Redesigning a minibinder against hypoxanthine DNA glycosylase

The target was hypoxanthine DNA glycosylase from Methanosarcina acetivorans: MIKRGFPAVLDENTEILILGSLPSDESIRKQQYYGNPGNDFWRLVGHAIGENLQDMAYEKKLKTLKHNRIGLWDVFKAGSREGSQDSKIGDEEINDFSGLKEMVPKLRLICFNGRKAGEYEPLLRGMGYETKVLPSSSGANRRFSKNRESEWEAVFRH

The starting design was a 76-residue helical minibinder: NELERRYERLRRGVQRNARQLASEDLQVLRTLMEDIEMAMGRGDSRRIRTLNGVLAQQLRLAVRRAERRAAAAAAQ

The site centred on a largely hydrophobic stretch of target helix, from Y120 to M127, with the loop residue I94 nearby and the charged K116, E119 and R125 around it. The binder met this surface with its second and third helices. All structures and binding effects here came from computer predictions, not measurements. Each variant was built on the best design so far, called the reference, and compared with it.

The first variant was Q27→S/Q58→I. The binder's Q27, on helix 2, grazed target G126, while Q58, on helix 3, rested against target L123. This variant was predicted to be a worse binder than the starting design, which stayed the reference. I58 still met target L123, but the binder shifted, and helix 2 gave up packing contacts with target P122, G126 and M127. That shift may have cost more than a greasier side chain could repay, though either replacement could have caused it.

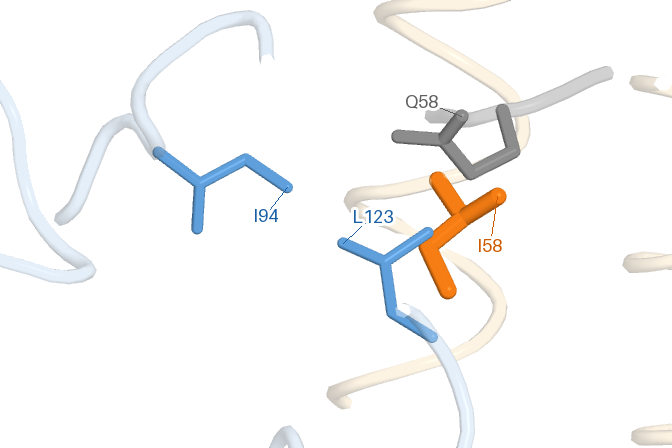
Q58→I beside target I94 and L123, with the old side chain in gray, the new one in orange and target residues in blue. These views use one predicted model apiece and draw its polar contacts as dashes; the description keeps to bonds found in a majority of the models.

Next came R47→K/L61→R, both on helix 3. R47 only brushed target E119 and P122, and L61 had no lasting contact. The pair made for a far better predicted binder and became the reference. K47 sat free of the target, whereas R61 formed a salt bridge with target E93, hydrogen bonded to the backbone of I94 and N95, and lay against D96. Arginine can offer an acidic loop both positive charge and hydrogen bond donors, which leucine lacks. This was the likeliest source of the gain, although neither replacement was tried alone.

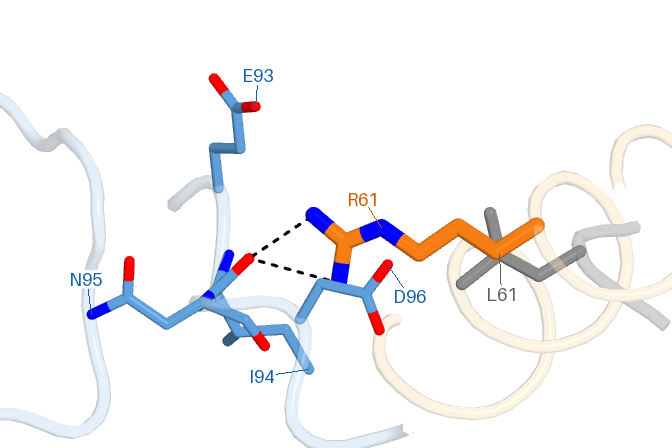
L61→R with target E93, I94, N95 and D96.

Q57→N/R65→L changed two helix 3 residues facing the same loop. Q57 lay against target I94 and hydrogen bonded to the backbone of E92 and I94, while R65 made a salt bridge with target D96 and a hydrogen bond with S98. Introduced together, the replacements severely impaired predicted binding and were dropped. N57 scarcely reached target I94, and L65 held on to nothing. Asparagine was probably too short for the backbone bonds, and leucine could not replace arginine's polar contacts, but their shares of the loss were unclear.

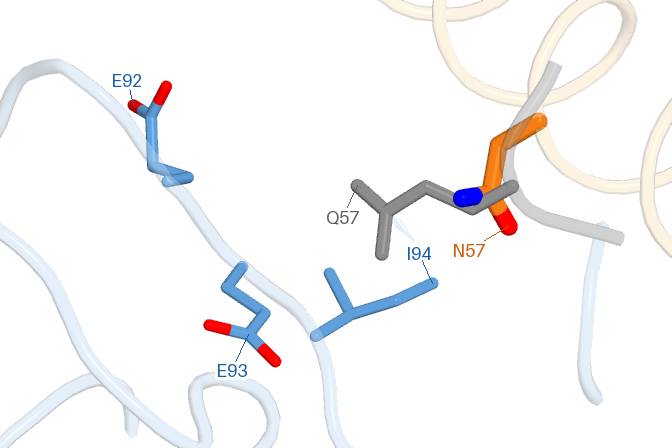
Q57→N with target E92, E93 and I94.

G53→N added a side chain at a helix 3 position with no regular target contact. In the model, this variant bound about as strongly as the reference, which was retained. N53 skimmed target I89, G90, E92 and I94. Elsewhere, binder D35 gained a salt bridge with target R125 while binder R65 lost its bridge to target D96, so gains and losses may have cancelled.

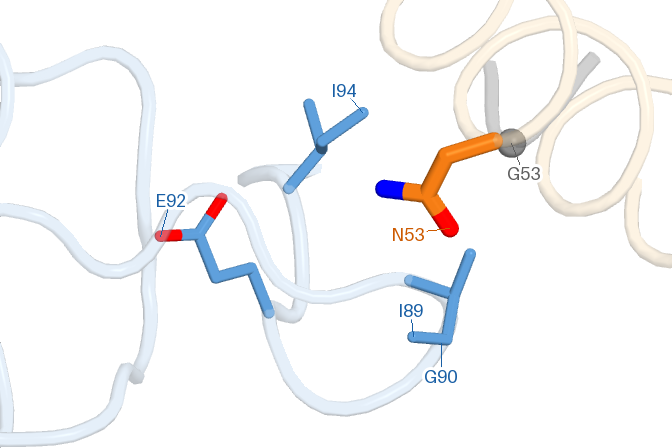
G53→N with target I89, G90, E92 and I94.

T50→R/R61→L replaced a helix 3 threonine that sat against target Y120, along with the arginine bonded to the target's E93 to N95 stretch. The predicted grip was far looser than before, and the variant was set aside. R50 kept the contact with target Y120 and formed a salt bridge with E119, but binder R46 lost its own bridge to that glutamate. L61 merely leaned on target D96. Losing the loop bonds was a plausible cause, in keeping with the earlier gain, though R50 may have contributed.

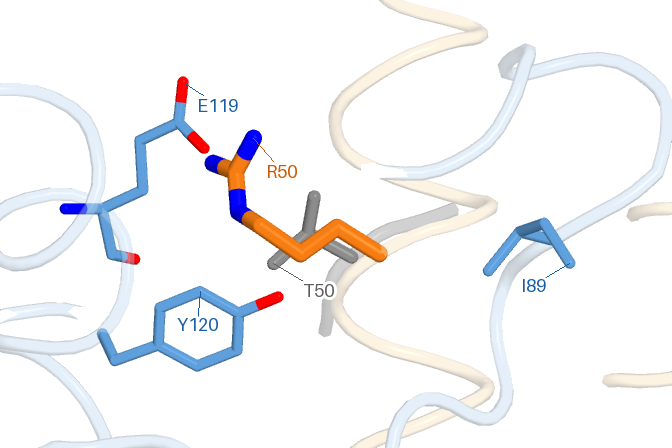
T50→R with target I89, E119 and Y120.

V28→Y/Q57→R altered both contacting helices. V28, on helix 2, nestled against target M127, and Q57 held the backbone of target E92 and I94. The variant was computed to be a far worse binder than the reference and was discarded. It could not be placed reliably on the target, so no contacts could explain the result. Both new side chains were larger, and crowding was one possibility.

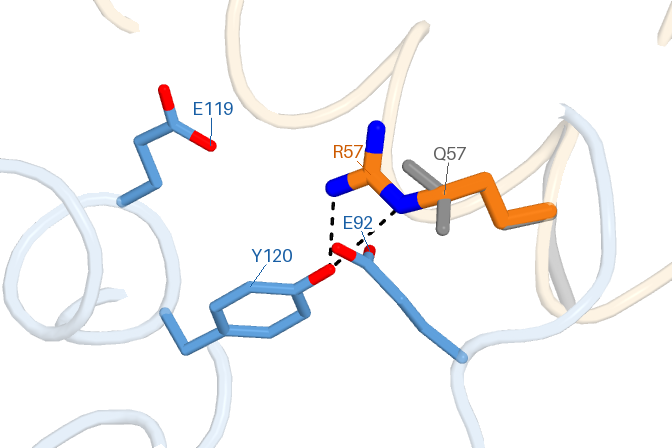
Q57→R with target E92, E119 and Y120, the old binder overlaid on the new pose.

Q27→K put a positive charge on helix 2, where the glutamine now had no persistent contact. The result was likely on par with the reference and was not kept. K27 did not engage the target either, which probably explained the indifference. A new salt bridge between binder E24 and target K101 brought no evident benefit.

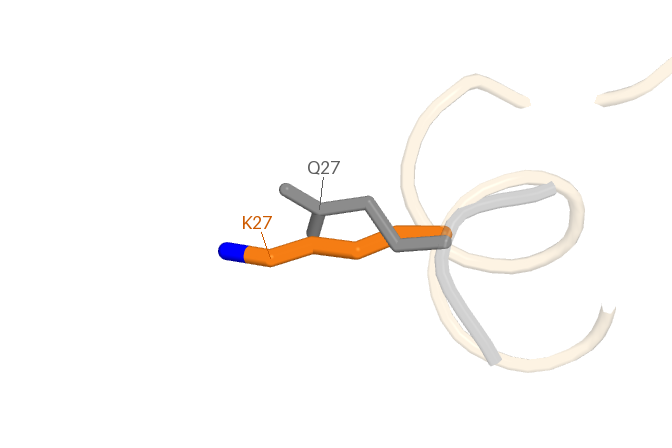
Q27→K, with no target residue near enough to draw.

T31→S/Q57→V shortened a helix 2 residue resting on target G126 and replaced the glutamine bonded to target E92 and I94. Together, these replacements improved modelled binding, and the variant became the reference. S31 only grazed target G126, V57 made no lasting contact, and binder R61 came near the similarly charged target K77. These contacts did not account for the improvement.

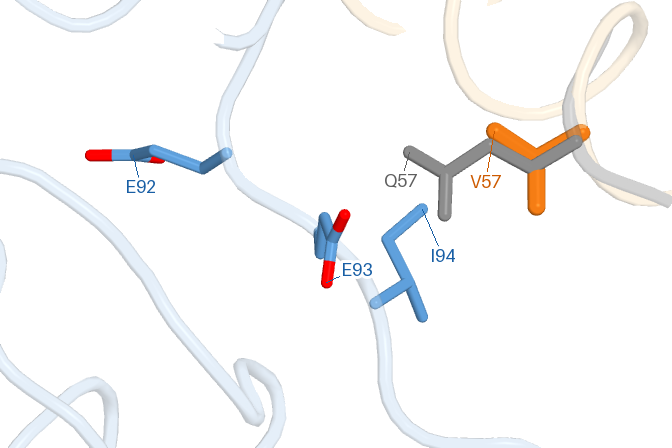
Q57→V with target E92, E93 and I94.

V57→Q then exchanged that contact-free valine for the original glutamine. This design was predicted to bind more strongly than the reference and took its place. Q57 again lay against target I94 and bonded to the backbone of E92 and I94, which valine's side chain cannot do, and binder R61 was no longer close to target K77. The design now differed from the R47→K/L61→R variant only by T31→S. The preceding gain therefore appeared to belong to the serine and to have come despite the valine.

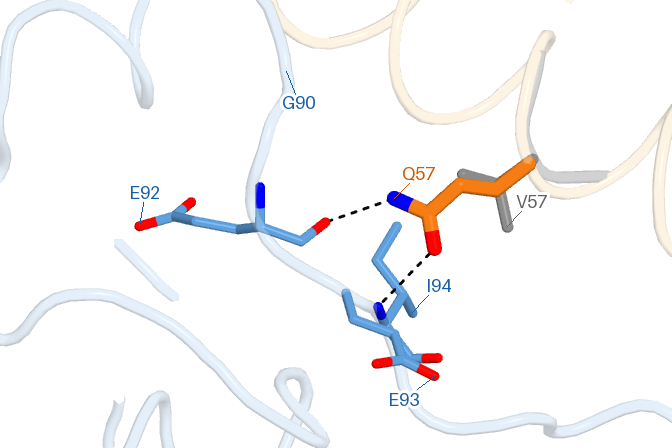
V57→Q with target G90, E92, E93 and I94.

In L26→G/G53→R, the helix 2 leucine had no regular target contact, and the helix 3 glycine lightly brushed target G90. The modelled grip was looser than before, so the reference stood. R53 made a salt bridge with target E92 but also approached the positive K116. Repulsion there could have hurt, as could a flexible glycine weakening helix 2.

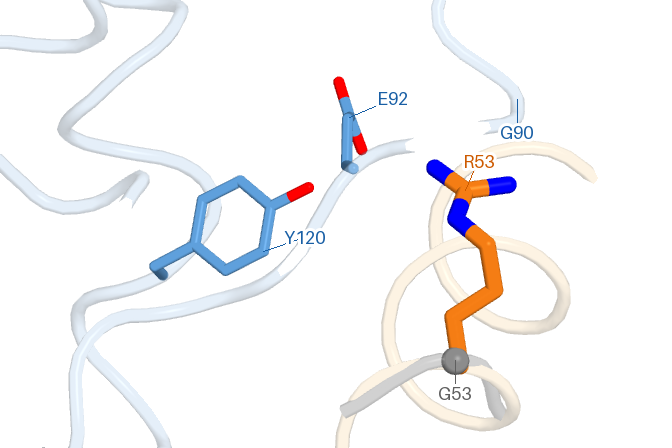
G53→R with target G90, E92 and Y120.

V28→E put an acid in place of the valine that sat against target M127. The variant was predicted to be a far worse binder than the reference and went no further. E28 still touched the methionine, but binder L32 left target L123, and binder R65 lost its hydrogen bond to target S98. A carboxylate is costly to pull out of water, and this hydrophobic patch probably offered nothing in return.

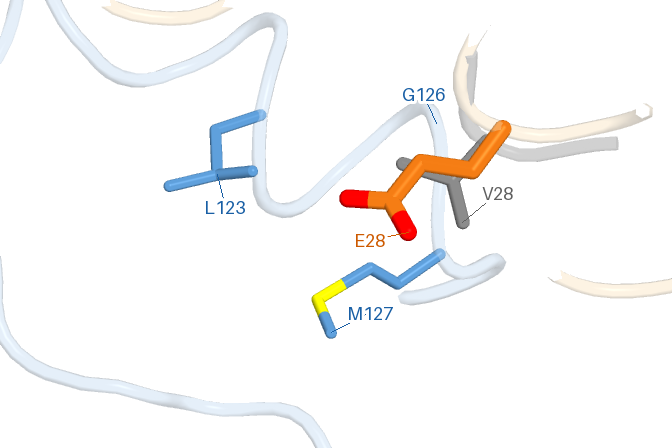
V28→E with target L123, G126 and M127.

R49→D reversed the charge of a helix 3 residue lying along target K88 and I89. It likely made a slightly poorer binder than the reference, and the arginine stayed. D49 lost that packing and sat near target D86, so shorter reach and repulsion between acids were both reasonable explanations.

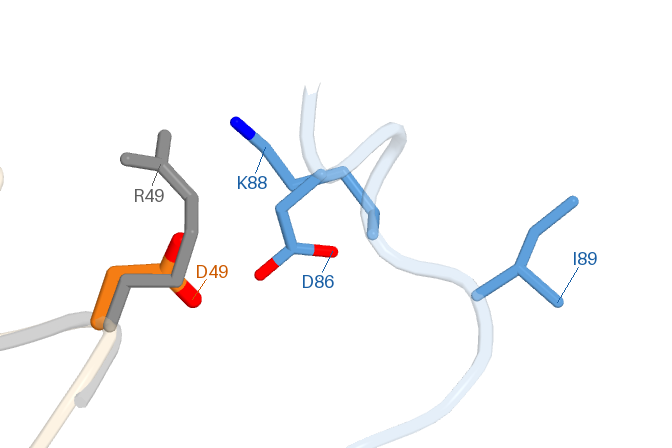
R49→D with target D86, K88 and I89.

G53→R was also tried alone, replacing the glycine that brushed target G90. The replacement impaired predicted binding and was not adopted. R53 lay against target D91 and formed salt bridges with D91 and E92, so the contacts gave no obvious reason for the loss. Ordering a long side chain against a loop may have cost more than those bridges returned. The arginine evidently did not need L26→G to do harm.

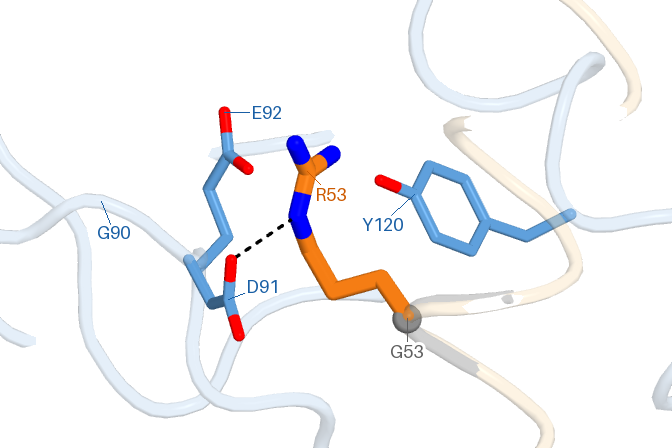
G53→R with target G90, D91, E92 and Y120.

R6→F/R49→W swapped two arginines for aromatics. R6, on helix 1, had no settled contact, while R49 lay along target K88 and I89. This variant was computed to bind more weakly than the reference, which stayed in place. F6 reached target I89, and W49 covered target S87, K88 and I89. The added packing did not explain the decline, though removing positive charge near an acidic loop might have played a part.

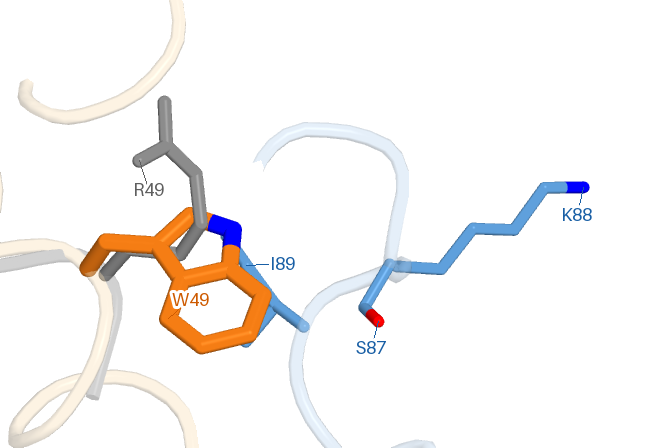
R49→W with target S87, K88 and I89.

The best design overall carried T31→S/R47→K/L61→R, had a confidently modelled interface and was predicted to bind far better than the start: NELERRYERLRRGVQRNARQLASEDLQVLRSLMEDIEMAMGRGDSRKIRTLNGVLAQQLRRAVRRAERRAAAAAAQ

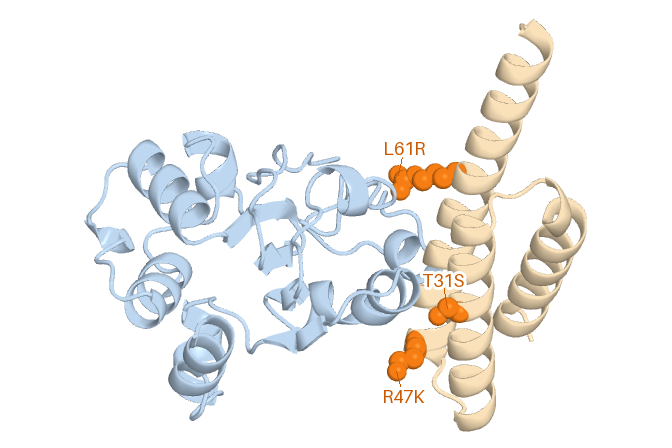
The final complex, with the target in pale blue, the binder in pale orange and side chains that differ from the start as orange spheres.

The predictions favored a binder that covered the target's hydrophobic patch and also held the neighbouring loop. On the patch, binder V28 met target M127, binder L32 and Q58 met target L123, and binder T50, L51 and V54 together covered target Y120, P122, L123 and I94. A compact hydrophobic residue appeared to suit position 28, and serine was preferred to threonine at 31 for reasons the contacts left open.

Along the loop, the favored side chains were long and polar. Binder Q57 and R61 bonded to the target backbone at E92, I94 and N95, and binder R65 engaged target D96 and S98. Nearby, binder R46 paired with target E119, and binder R49 lay along target K88 and I89.

The predictions argued against an acid at binder position 28 and, more mildly, at 49, and against arginine at 53, where glycine or asparagine served. With less certainty, since these came in pairs, they also discouraged leucine at 61 or 65 and aromatics at 28 or 49. Extra salt bridges or packing alone were no guarantee of better predicted binding.